# Edits to a minibinder against ribosomal protein bS6

The target is small ribosomal subunit protein bS6 from Coprothermobacter.

Target sequence: MNRKYELMVIYRAEDDNGYQEGNDWVTEKVQSYQGQVTKLDPWGLRRLAYPIEKRTQAYYSVFQIELPVENLDEFSQDLKVDERILRFMITRGE

Starting minibinder sequence: QSAREKILEFVEDQKKEIGGEKEKYKSVFAAALQLYADDPDDLEKVKAVVEAKEKEKEELNLKSKTLKAFIEFLKEVAEKLENQ

All structures and binding outcomes described here are computed predictions rather than measurements.

## Helix 2 against the target's strands and loop

The first mutant combines K16Q/A37S. Binder K16, on helix 1, has no persistent contact with the target, whereas A37, on helix 2, rests against the target's strand residues R87 and F88. The K16Q/A37S variant shows improved predicted binding over the starting sequence and becomes the working design. Q16 likewise makes no lasting contact, and S37 stays against target R87 but no longer touches F88. A small polar side chain may suit the neighborhood of an arginine, although the gain cannot be assigned to either edit alone.

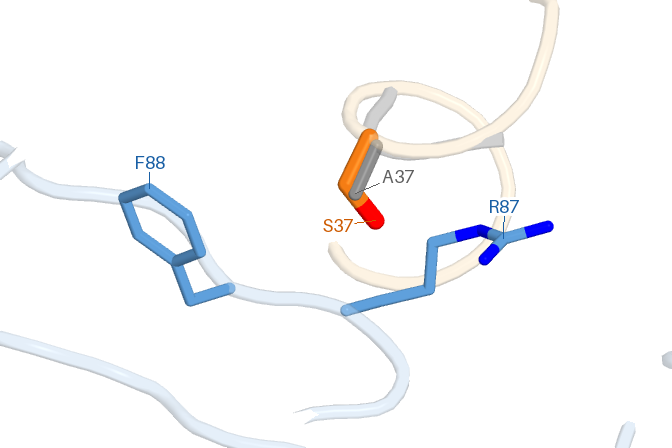
Binder edit A37S beside target R87 and F88, with the old side chain in gray, the new one in orange and target residues in blue. Each close-up shows one of several predicted models, with close polar atoms joined by dashes; the description keeps to bonds found in a majority of the models.

The next mutant, S37Q, replaces the serine beside target R87 with a longer amide. For this variant, the predicted strength of binding shrinks sharply, and S37 is retained. Q37 touches target R87 and F88 and hydrogen bonds to the F88 backbone. Some contacts appear elsewhere, but the backbone hydrogen bond from binder A30 to target Y60 is lost, as is the contact of binder A48 with target Y50. Accommodating glutamine probably shifts the binder at a cost that the new contacts do not repay.

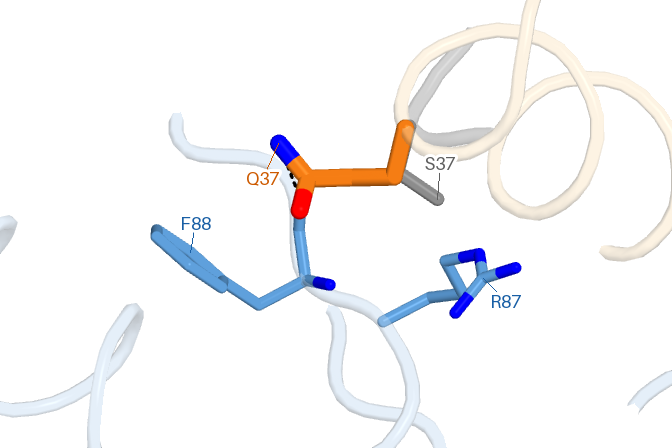
Binder edit S37Q with target R87 and F88.

L33A shortens a helix 2 leucine that lies against a hydrophobic patch formed by target M8, I10, Y60, F88 and M89. Applied to this binder, L33A is predicted to be beneficial for binding, and it joins the working design. A33 retains only the contacts with target M8 and M89, so the contacts alone do not explain the gain. One possibility is that leucine crowds the patch and alanine lets the helix settle more comfortably on the strands.

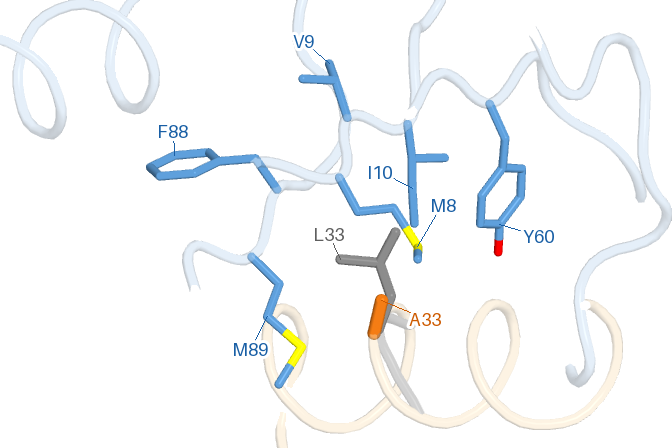
Binder edit L33A among target M8, I10, Y60, F88 and M89.

Q34E places a negative charge at the adjacent position. Binder Q34 lies along target loop residues L48, A49, Y50 and I52 and hydrogen bonds to the backbone of A49 and Y50. In the prediction, the Q34E variant looks like a much worse binder than the working design, and it is set aside. E34 keeps the bond to the target A49 backbone, adds one to Y60, and bonds through its own backbone to Y50 and R87. However, the original bond to the Y50 backbone disappears, binder D38 loses its packing against target Y50 and I52, and binder A30 loses its bond to target Y60. A glutamine amide both donates and accepts hydrogen bonds, whereas a carboxylate only accepts them, which likely makes glutamate a poorer partner for this stretch of backbone.

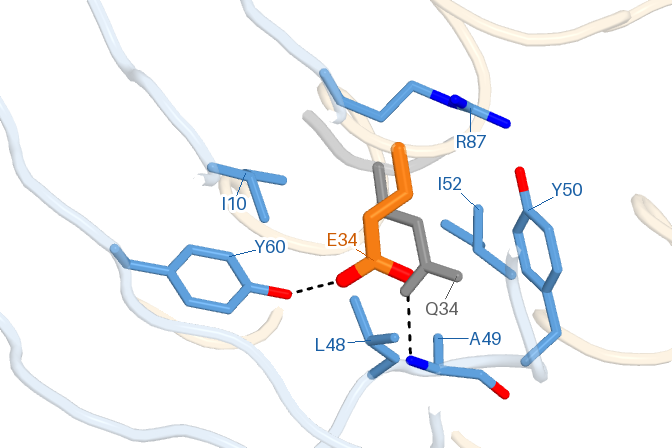
Binder edit Q34E with target L48, A49, Y50, I52, Y60 and R87.

## Helices 2 and 3 around target Y50

The S27N/K45E mutant alters binder S27, which only grazes target R46 from helix 2, and binder K45, which leans on target Y50 from helix 3. With S27N/K45E on the binder, predicted binding is far down against the working design, and neither edit is kept. The complex cannot be modelled with confidence, so no new contacts can be described. Charge reversal beside target Y50 is a plausible cause, but its effect cannot be separated from that of S27N.

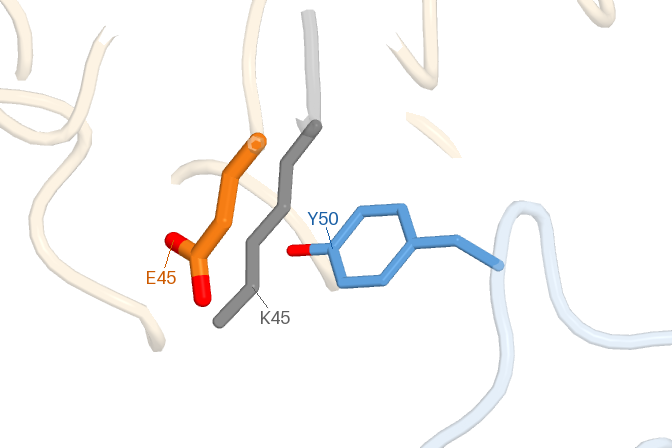
Binder edit K45E beside target Y50.

K45A, made alone, trims the same lysine beside target Y50 to a methyl group. The K45A variant shows greatly reduced predicted binding, so K45 stays. A45 still touches target Y50, and the backbone of binder Q34 gains a hydrogen bond to that tyrosine. Binder K15 no longer lies against target E6, binder D38 leaves target I52, and binder A30 loses its bond to target Y60. Simply touching Y50 appears insufficient: the length or charge of lysine may help set the position of the whole binder.

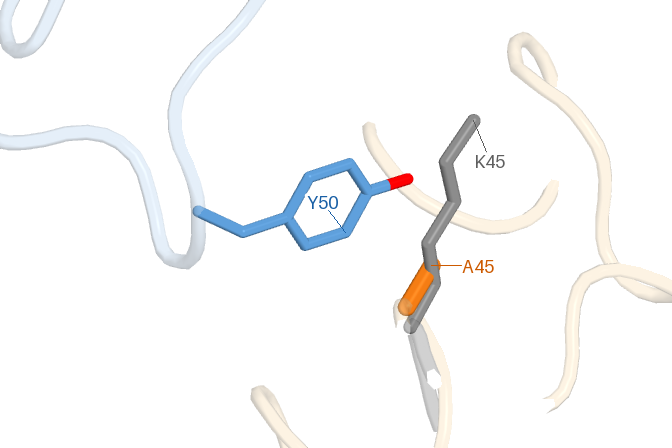
Binder edit K45A with target Y50.

S37A/K45L returns the binder serine beside target R87 to alanine and substitutes leucine for the lysine against target Y50. For this variant, the computed strength of binding falls steeply, and the working design is unchanged. Both new residues keep their predecessors' partners. As with K45A, the binder Q34 backbone gains a bond to target Y50 while binder D38 loses target I52. The resemblance suggests that a hydrophobic side chain does not stand in for lysine, although S37A may also contribute.

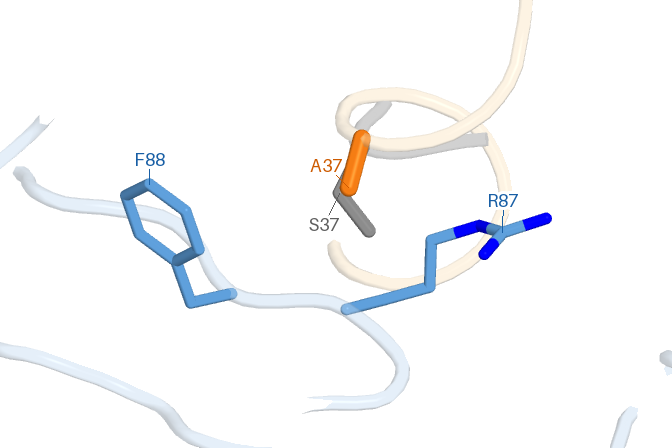
Binder edit S37A with target R87 and F88.

L35F introduces an aromatic ring on helix 2, where binder L35 contacts target Y50 in the working design. This edit is predicted to be strongly detrimental to binding and is not carried forward. No reliable placement of the binder emerges, leaving the contacts of F35 unknown. Aromatic rings can stack favorably, but the space beside target Y50 may be too tight for a rigid side chain larger than leucine.

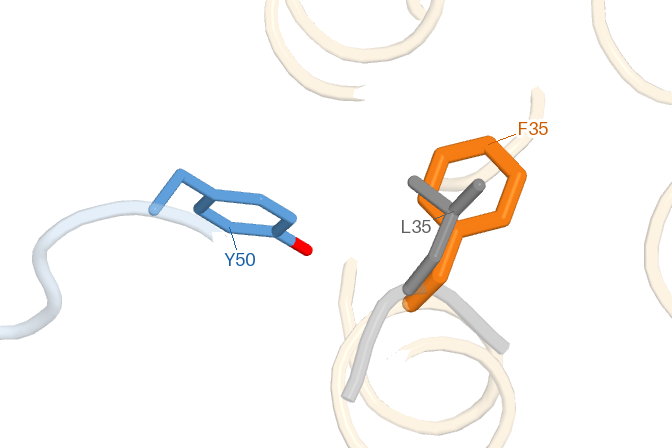
Binder edit L35F next to target Y50.

K45P exchanges the helix 3 lysine that rests on target Y50 for proline. The modelled K45P variant looks like a far worse binder than the working design and is discarded. P45 still meets target Y50, and the binder Q34 backbone again bonds to it, but packing is lost between binder D38 and target Y50 and I52, and between binder K15 and target E6. Proline lacks a backbone NH and can distort a helix. Since alanine also fares badly here, however, removal of the lysine is the simpler explanation.

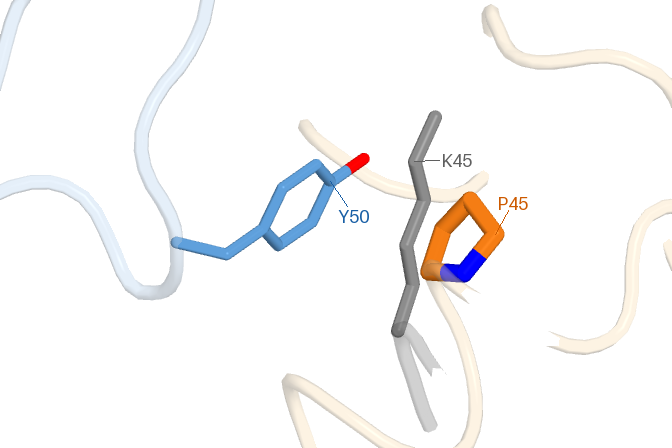
Binder edit K45P with target Y50.

## Helix 2 near target W43 and Y60

K26G removes a binder side chain that lies against target W43. With K26G on the binder, predicted binding is down relative to the working design, which keeps K26. G26 makes only marginal contact with the tryptophan. Binder S37 gains a hydrogen bond to the target F88 backbone, while binder A30 loses its bond to target Y60 and binder D38 loses target I52. The long lysine side chain probably provides useful cover for the indole ring, and glycine may also loosen the helix.

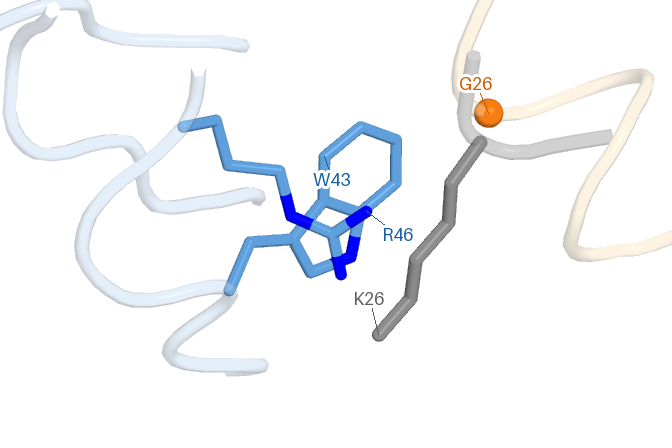
Binder edit K26G with target W43 and R46.

A30F/L35Y puts two aromatic residues on helix 2. Binder A30 sits against target Y60 and bonds to it through its backbone, while binder L35 touches target Y50. The A30F/L35Y variant shows much weaker predicted binding, and both edits are dropped. Its bound arrangement is too uncertain for contacts to be assigned. Crowding is a reasonable inference and agrees with L35F, but the effect of A30F alone is unknown.

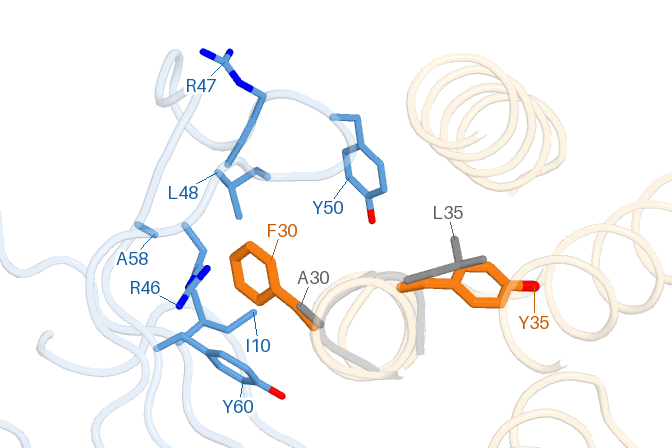
Binder edits A30F/L35Y with surrounding target residues, including I10, L48, Y50 and Y60.

## Helices 1 and 3 on the flanks

In the L8Q/A48L mutant, the edited binder residues are L8, which touches target T91 from helix 1, and A48, which touches target Y50 from helix 3. For this variant, the expected strength of binding shrinks greatly, and neither edit is adopted. Binder Q8 contacts target M89 and hydrogen bonds to the backbone of target I90, and the new leucine remains against target Y50. Binder E23 gains a salt bridge to target R46, but binder D38 again loses target I52. Either the cost of partly burying an amide or the added bulk at the loop could outweigh the new polar interactions.

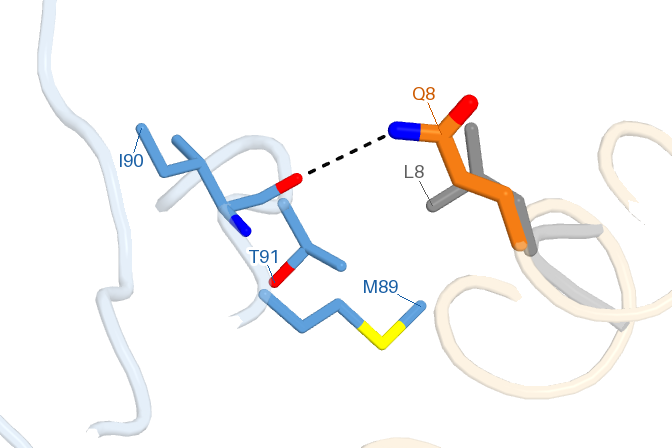
Binder edit L8Q with target M89, I90 and T91.

V49I adds one carbon to the helix 3 valine that fits against target A49 and Y50. Applied to the working design, V49I is predicted to be highly detrimental to binding, so valine remains. Binder I49 has the same partners, and the only contact lost is between binder A48 and target Y50. This modest change does not readily account for so large an effect, though it may indicate that extra volume pushes helix 3 away from the loop.

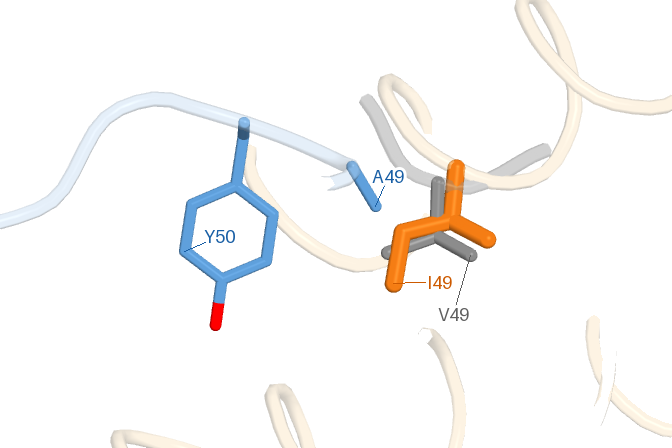
Binder edit V49I against target A49 and Y50.

## Helix 2 at target E6 and R87

K22R exchanges one basic residue for another where binder K22 forms a salt bridge with target E6. In the prediction, the K22R variant looks like a better binder than the working design and replaces it. R22 forms the same salt bridge, so no new contact explains the improvement. The longer reach and broader guanidinium group of arginine may pair with the carboxylate in a more favorable geometry.

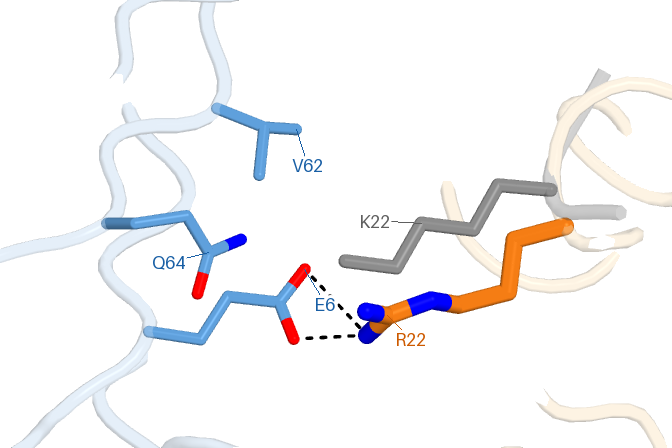
Binder edit K22R with target E6, V62 and Q64.

S37D/K45L puts an acid in place of the binder serine beside target R87, and leucine in place of the lysine on target Y50. With these edits on the binder, computed binding is far below that of the working design, and neither is retained. D37 touches target R87 and F88 and bonds to the F88 backbone, but forms no salt bridge with the arginine. L45 stays on target Y50, and binder K26 gains contact with target R46. Meanwhile, binder A30 loses its bond to target Y60, and binder D38 and V49 lose target I52 and A49, respectively. The changes echo both S37Q and the earlier K45 substitutions, so either edit could be responsible.

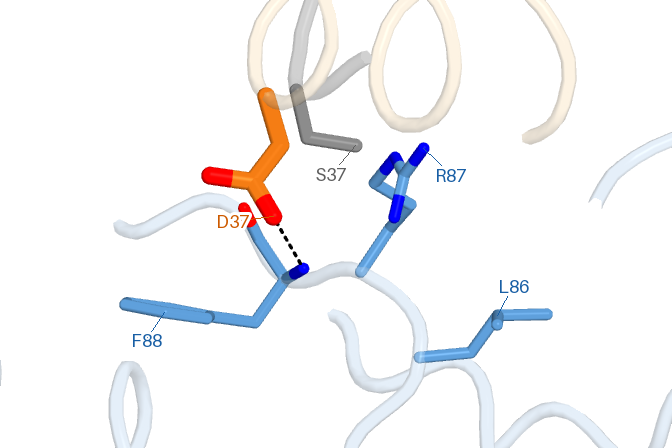
Binder edit S37D with target L86, R87 and F88.

D38G removes a binder aspartate that nestles among target Y50, I52 and R87, hydrogen bonding to Y50 and forming a salt bridge with R87. The D38G variant shows severely reduced predicted binding, and D38 is kept. G38 only brushes target R87. Binder Q34 gains backbone hydrogen bonds to target Y50 and R87, and binder S37 bonds to the target F88 backbone, but binder A30 loses its bond to target Y60 and binder A48 leaves target Y50. The aspartate likely ties the target's loop and strand together in a way that these substitute bonds cannot.

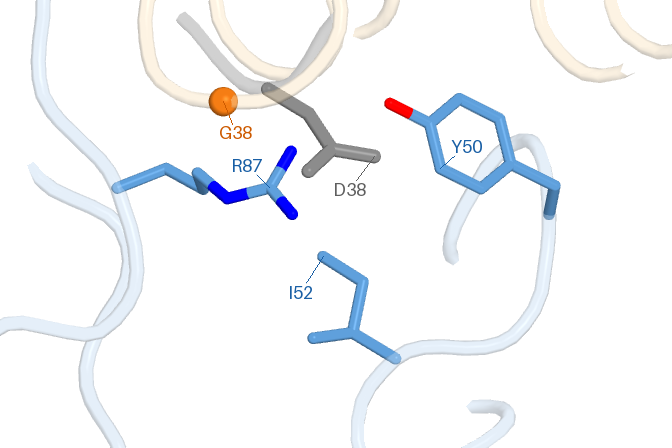
Binder edit D38G with target Y50, I52 and R87.

## The interface as a whole

The best design carries K16Q/K22R/L33A/A37S. It is predicted to bind far better than the starting minibinder, and its interface is modelled with confidence.

Final sequence: QSAREKILEFVEDQKQEIGGEREKYKSVFAAAAQLYSDDPDDLEKVKAVVEAKEKEKEELNLKSKTLKAFIEFLKEVAEKLENQ

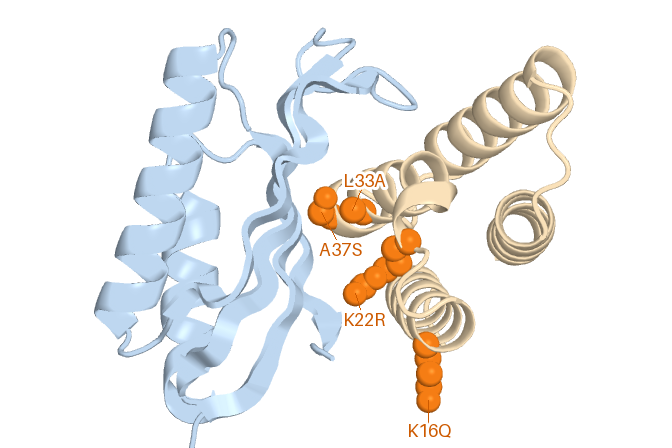
The whole final complex, with the target in pale blue, the binder in pale orange and side chains that differ from the start as orange spheres.

The predictions favor a binder that fits closely around the target's Y50 loop. On helix 2, this calls for a glutamine at position 34 to pair with the loop backbone, a leucine at 35, and an aspartate at 38 to engage target Y50 and R87 together. On helix 3, lysine at 45 and valine at 49 are preferred, with a small alanine at 48 beside them.

Over the target's strands, the predictions favor small binder side chains: alanine at 33 against target M8 and M89, and serine rather than glutamine at 37, with A30 retained against target Y60. Long basic residues suit the earlier part of helix 2, with binder K26 on target W43 and binder R22 paired with target E6. Helix 1 completes the modelled interface, with L8 and V11 against target T91 and M89, and E12 and K15 forming salt bridges to target R92 and E6, although none of these is tested alone.

The changes to avoid, according to the predictions, are added bulk around target Y50, an acid at binder position 34, replacement of K45, and glycine at 26 or 38. New hydrogen bonds are a poor guide by themselves. Many mutants with weaker predicted binding gain them while losing the bond from binder A30 to target Y60 or the fit of binder D38 against target I52.